# Fitting a helical minibinder to stress-induced-phosphoprotein 1

A surface that mixes exposed hydrocarbon with charged groups poses two chemical problems at once. A binder must cover the nonpolar patches closely, yet it must not take water away from a charge without supplying a partner. The site considered here, on stress-induced-phosphoprotein 1 from Strongyloidea, is such a surface, with leucines, isoleucines and methionines set among arginines and glutamates.

Target sequence: MTGENCIKRDPKFVKGYIRKGAVLTAMREWTKAKRAYEDALTIDPSNVEAIEGLRNCFCSNDEDPEKARERALEDPEVQAILRDLGMRLLLEQMSQDPGAVREHLQNPDIAAKLLKLREAGIIQMR

Starting binder: SYRKELMRLMRRFSKKFNKAKRRMEKMIKKGKATKAEKTRLKVELDVAKEILDKIAKLLDKMN

Backbone model:
């Protein structure tokens, strides 16, 4: 392995992540499956199989929402996000100018924080 | 207990934020927002922020 900085990767690496995602989906391990498909998209952002696999993970998550929240509250990363003053400031900024919703949701900082909360099961995927 | 209260607050945050999210998506799809829609979104976001403030304080007490 010559290095992780090589952006030209063997297409078989993408297929490996897709197969891993498919296996984890069949095992109903939705969080792990999602990560595998995201790894494939890091290498090939337009890969149709990875996009469809990720979409299926969002649509097919059948975990009890209460159990997901219970697990999330014990996760130090989730606790850090929930304590983050930045998230509360963003909600306040959105509230002060609610007509600018497109601009707020295009903010990469907001999008990243919302994505992490969705991944933890704190807010709904859809 | 702190854990029970935290779980209750988390459910409320999820509900209020998801409501605000659906409203934001609708406003974006329409390309315009009425005064009533802006007011409703403001209230929903204010409540979501208040709940998040309470969650943060409770997490600080548990540590």
């Amino acid at each position: 392995m010559t290095g992780e900085n090589c952006i030209k990767r063997d297409p078989k690496f993408v297929k490996g992540y897709i197969r891993k995602g498919a296996v984890l989906t069949a095992m109903r391990e939705w969080t792990k499956a999602k990560r595998a498909y995201e790894d494939a998209l890091t290498i090939d952002p337009s890969n149709v199989e990875a996009i469809e696999g990720l979409r299926n993970c969002f649509c097919s998550n059948d975990e009890d929402p209460e159990k997901a929240r219970e697990r999330a509250l014990e996760d130090p990363e989730v606790q850090a996000i929930l304590r983050d003053l930045g998230m509360r400031l963003l909600l306040e900024q959105m509230s002060q100018d609610p007509g600018a919703v497109r601009e707020h949701l295009q903010n990469p900082d907001i999008a990243a924080k919302l994505l992490k909360l969705r991944e933890a099961g704190i807010i709904q995927m859809r | 207990s702190y854990r029970k209260e935290l779980m209750r607050l988390m459910r409320r945050f999820s509900k209020k934020f998801n409501k605000a999210k659906r409203r934001m998506e609708k406003m974006i799809k329409k390309g315009k927002a009425t005064k009533a829609e802006k007011t409703r979104l403001k209230v929903e976001l204010d409540v979501a922020k208040e709940i998040l403030d309470k969650i943060a304080k409770l997490l600080d007490k548990m540590n």

The binder lays two helices across the site. Its positions end at 63, and every residue mentioned with a higher number belongs to the target. Each design is made from, and compared with, the best so far, called the parent sequence. All structures and outcomes come from computer prediction, and none is an experimental measurement.

## Design 1: I28M and L41A

With I28M and L41A, the modelled interface deteriorates sharply. In the parent sequence, I28 on the first helix packs against target V101, R102 and L105, while L41 on the second rests on P98. Methionine is more flexible than isoleucine, and alanine has far less reach than leucine, so either edit might loosen this end of the interface. No reliable pose emerges to distinguish them.

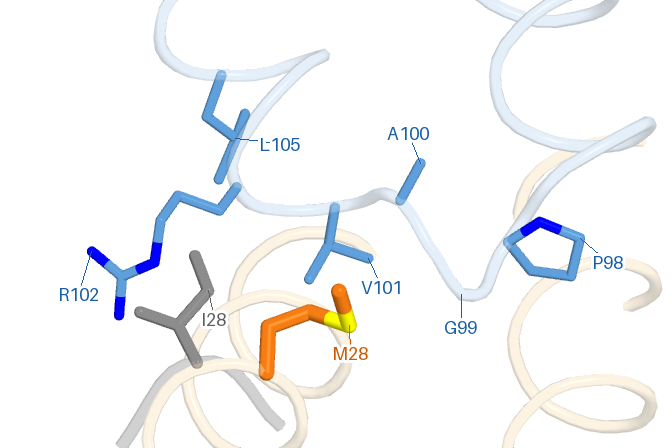
I28M is overlaid on the parent's pose near target V101, R102 and L105, with the old side chain gray, the new one orange and target residues blue. Dashes in these pictures mark polar contacts in a single prediction; the description keeps to bonds found in a majority of the models.

## Design 2: F13Q and L41P

The pair F13Q and L41P is strongly disfavored by the calculation, which cannot place the binder with confidence. Glutamine puts a polar amide where a ring met target I122. Proline, lacking a backbone NH, may distort the second helix where it meets target P98.

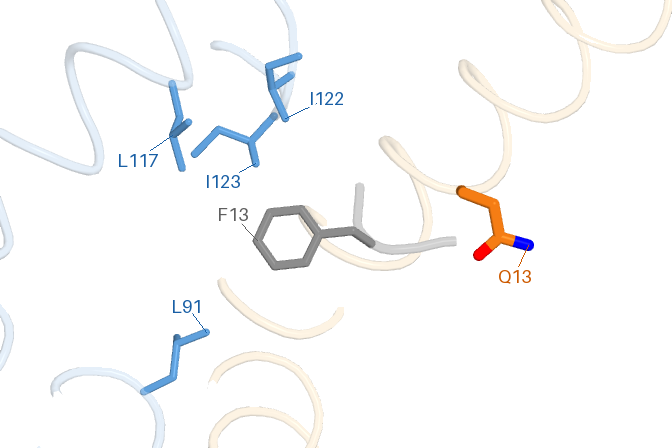
F13Q is overlaid on the parent's pose near target L91, I122 and I123.

## Design 3: M7R, F13M, S14R and K21S

Combining M7R, F13M, S14R and K21S brings a large predicted loss. All lie on the first helix, where M7 packs against target E66, R69, E70 and L73, F13 meets I122, S14 hydrogen-bonds to the I122 backbone, and K21 only grazes R126. The long, charged arginines may fit poorly, but without a dependable pose the cause remains open.

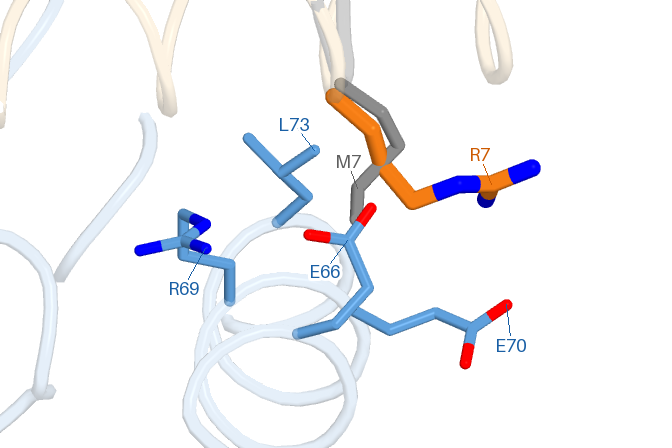
M7R is overlaid on the parent's pose among target E66, R69, E70 and L73.

## Design 4: K21F and I28M

The design carrying K21F and I28M scores above the parent sequence. Where lysine contributed little, F21 packs against target L105 and M125, a plausible benefit of placing a ring beside nonpolar side chains. M28 gives up target V101 but keeps R102, L105 and the backbone hydrogen bond to R102. Binder E25 also gains a hydrogen bond to the target R126 backbone.

Both edits are carried forward. I28M also appeared in design 1, which shows how much an outcome can depend on accompanying edits.

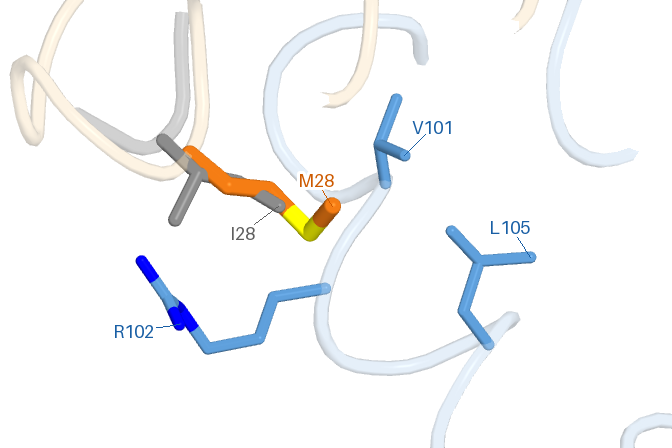
I28M is shown beside target V101, R102 and L105.

## Design 5: M24F and K42S

With M24F and K42S, the modelled interface improves. F24 keeps target V101 and trades M94 for R102 and L105, while neighboring M28 loses its L105 contact and its hydrogen bond. On the second helix, S42 hydrogen-bonds to the backbone of target S95 and touches P98, suggesting that a short polar side chain suits this close approach. The pair enters the parent sequence, although neither contribution is isolated.

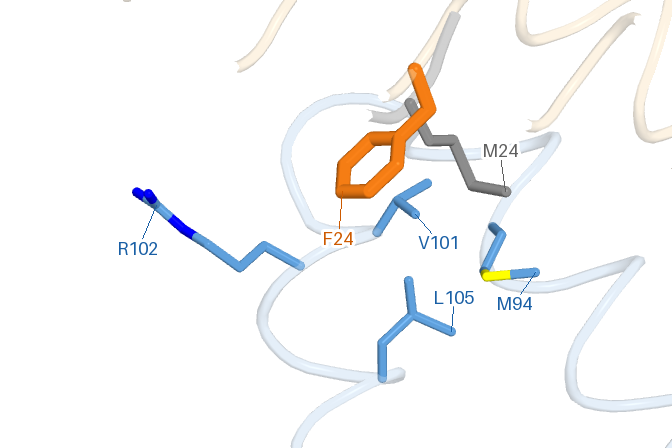
M24F is shown with target M94, V101, R102 and L105.

## Design 6: M28I and L41A

Applying M28I and L41A gives a predicted loss. I28 touches target R102 just as methionine did, but A41 no longer reaches P98. Binder F24 shifts from target R102 and L105 toward M94 and P98. Together with designs 1 and 2, this suggests that leucine is useful at 41, though that position is never edited alone.

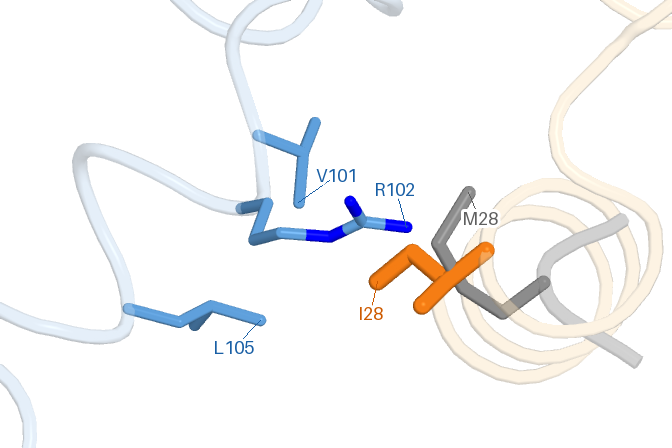
M28I is shown near target V101, R102 and L105.

## Design 7: E25W and L52D

E25W with L52D scores far below the parent sequence and yields no trustworthy pose. Tryptophan replaces the glutamate that bonds to the target R126 backbone. Aspartate replaces a leucine lying against target L82, M87, R88 and L91. Even with an arginine nearby, a carboxylate would probably pay heavily for shedding water in such nonpolar surroundings.

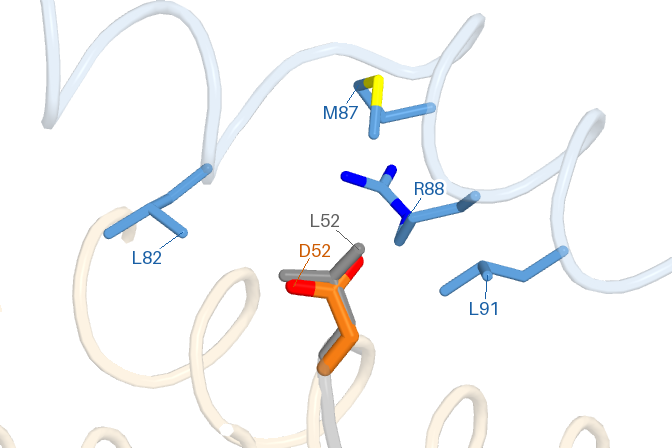
L52D is overlaid on the parent's pose among target L82, M87, R88 and L91.

## Design 8: F17M, K49S, L52F and A56M

The calculation strongly disfavors F17M, K49S, L52F and A56M together. F17M removes a ring from target L91, L114 and I123, and K49S shortens a chain lying along L91 and E92. The other edits add bulk near target R88. The binder's placement becomes uncertain, so lost packing cannot be distinguished from crowding.

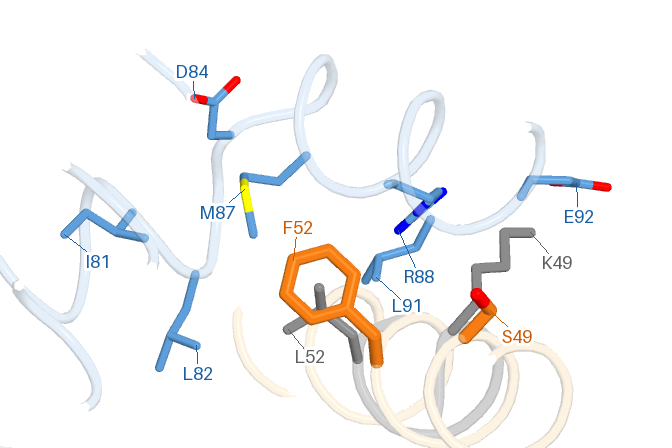
L52F and K49S are shown near target L82, M87, R88, L91 and E92.

## Design 9: D46K and L52F

D46K with L52F produces a predicted gain. F52 meets the same target residues as leucine, L82, M87, R88 and L91, and its larger ring may fill the space more completely. Position 46 only brushes target S95 before and after, but the charge reversal could matter, since binder K49 now forms a salt bridge with target E92. Both edits are kept, and L52F alone seems unlikely to explain design 8.

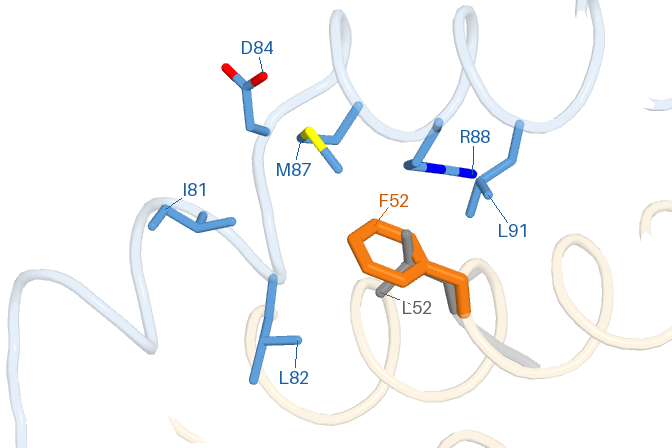
L52F is shown against target L82, M87, R88 and L91.

## Design 10: R11D and K49I

Under R11D and K49I, the modelled interface deteriorates greatly. D11 exchanges the salt bridge to target E66 for one to R69. I49 still packs against target L91 and E92 but cannot pair with the glutamate's charge. Binder M7, F21 and F24 lose contacts with target R69, L105 and R102, respectively, while a few others form. A replacement salt bridge evidently does not guarantee an equivalent fit.

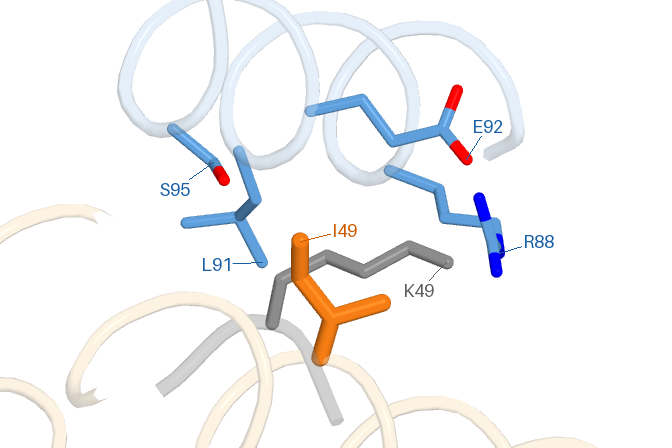
K49I is shown near target R88, L91, E92 and S95.

## Design 11: F24L, T39K, L45A and K49L

The set F24L, T39K, L45A and K49L is favored by the calculation. L24 packs against target M94 and V101, and binder M28 recovers its backbone hydrogen bond to R102. A45 retains target M94 and S95 despite its smaller size, and position 39 makes no lasting contact as either residue.

L49 gives up the salt bridge but packs along target R88, L91 and E92, a reminder that charged residues also offer hydrocarbon surface. The bridge is therefore dispensable here. Leucine may suit the helix better than the β-branched isoleucine of design 10, although other edits confound the comparison. All four edits join the parent sequence.

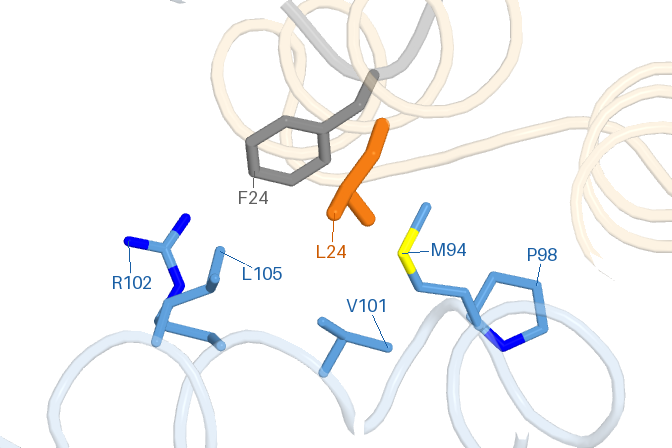
F24L is shown with target M94, V101, R102 and L105.

## Design 12: R3N, F17I, M28D and F52Y

A large predicted loss follows R3N, F17I, M28D and F52Y, with no well-defined pose. N3 cannot form the salt bridge to target E74, and I17 offers less surface to L91 and I123. D28 brings charge toward target L105, while Y52 adds a hydroxyl to the largely nonpolar patch around L82 and M87. Any of these could contribute.

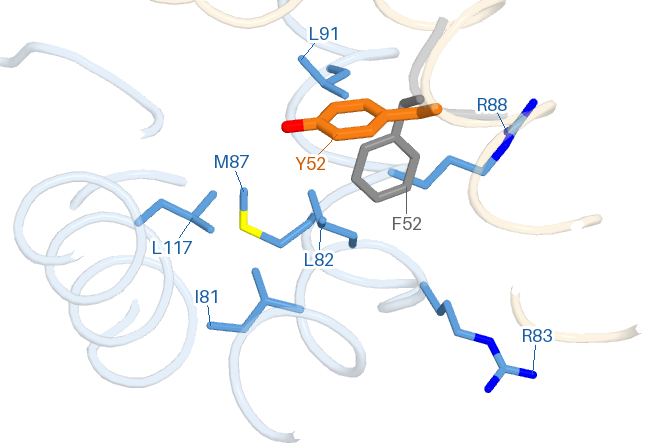
F52Y is overlaid on the parent's pose near target L82, M87, R88 and L91.

## Design 13: S14V and A45E

With S14V and A45E, the design scores far below the parent sequence. V14 packs against target R69 and I122, but serine's hydrogen bond to the I122 backbone is gone. E45 leaves target M94, hydrogen-bonds to S95 and lies against L91 and E92, where like charges may repel. The added contacts apparently fail to offset these chemical mismatches.

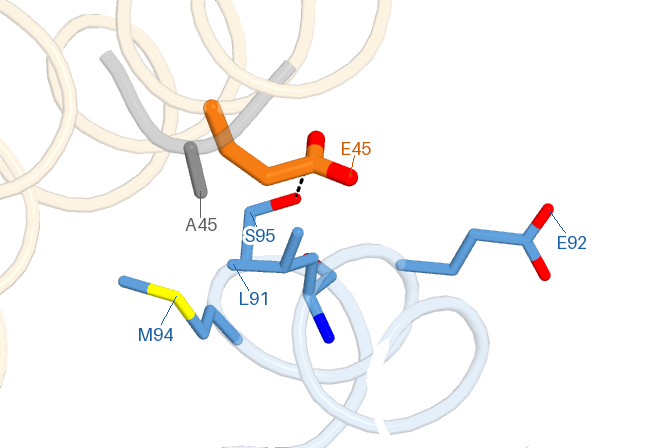
A45E is shown near target L91, E92, M94 and S95.

## Design 14: F13W, L24W, M27L and K46N

F13W, L24W, M27L and K46N are heavily disfavored by the calculation, and no convincing pose results. The tryptophans may be too large for the spaces beside target L91 and I122 (position 13) and M94 and V101 (position 24). The edits at 27, which touches target P98, and at the peripheral 46 look milder but cannot be cleared.

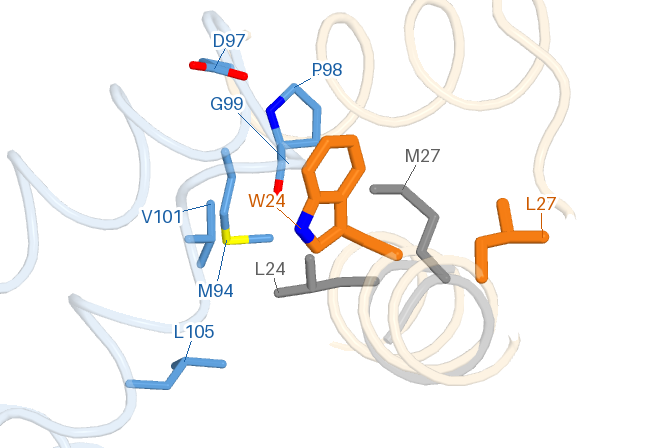
L24W and M27L are overlaid on the parent's pose near target M94, P98, V101 and L105.

## Design 15: K38G and I55Y

The modelled interface deteriorates severely with K38G and I55Y, leaving the binder's position unresolved. K38 hardly meets target P98, but glycine could destabilize the second helix. Tyrosine may be too bulky or polar where I55 packs against target L82.

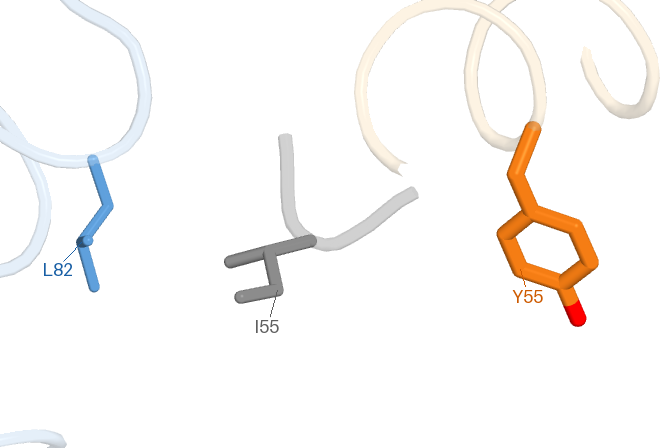
I55Y is overlaid on the parent's pose beside target L82.

## Design 16: A48F and N63I

A48F and N63I give a large predicted loss. F48 packs against target L91, which alanine only skimmed, while binder F13 and F17 both lose that contact. The new ring may displace useful neighbors. I63, at the binder's end, remains marginal near target Q79 and R83.

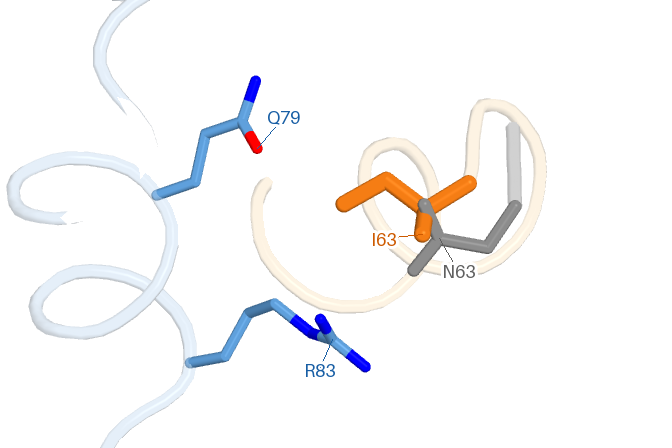
N63I is shown near target Q79 and R83.

## What the predictions favor at this site

Design 11 is the best overall, with a confidently modelled interface that scores far above the starting one. It differs from the start by K21F, M24L, I28M, T39K, K42S, L45A, D46K, K49L and L52F.

Final binder: SYRKELMRLMRRFSKKFNKAFRRLEKMMKKGKATKAEKKRLSVEAKVALEIFDKIAKLLDKMN

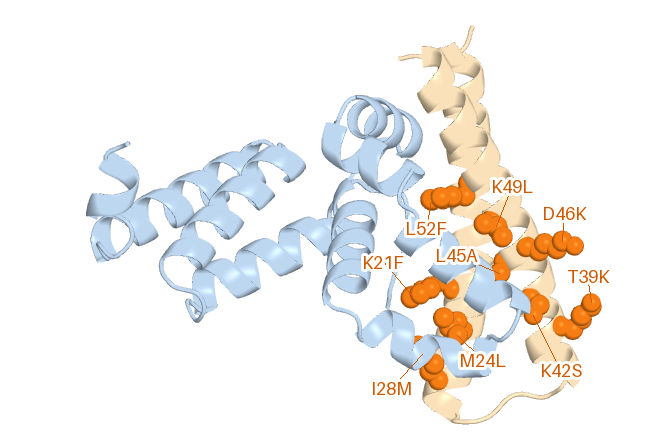
The final complex shows the target in pale blue and the binder in pale orange, with side chains that differ from the start as orange spheres.

The predictions favor a continuous nonpolar face. Binder F13, F17, L49 and F52 surround target L91, while M10, F52 and I55 cover L82, and L6 and M7 meet L73. Farther along, F21 and M28 meet target L105, and leucines at 24 and 41 cover M94, V101 and P98. Small residues suffice at binder positions 42, 45 and 48.

Polar groups in the favored design have specific partners. Binder S14, N18, E25 and S42 hydrogen-bond to the target backbone at I122, Q124, R126 and S95, respectively. R3, R11, D53 and D60 form salt bridges with target E74, E66, R88 and R83, in that order.

Because edits come in groups, the cautions are inferences. The predictions argue against acidic residues at binder positions 28, 45 and 52, extra bulk that crowds existing packing, shortening L41, and proline or glycine within the second helix.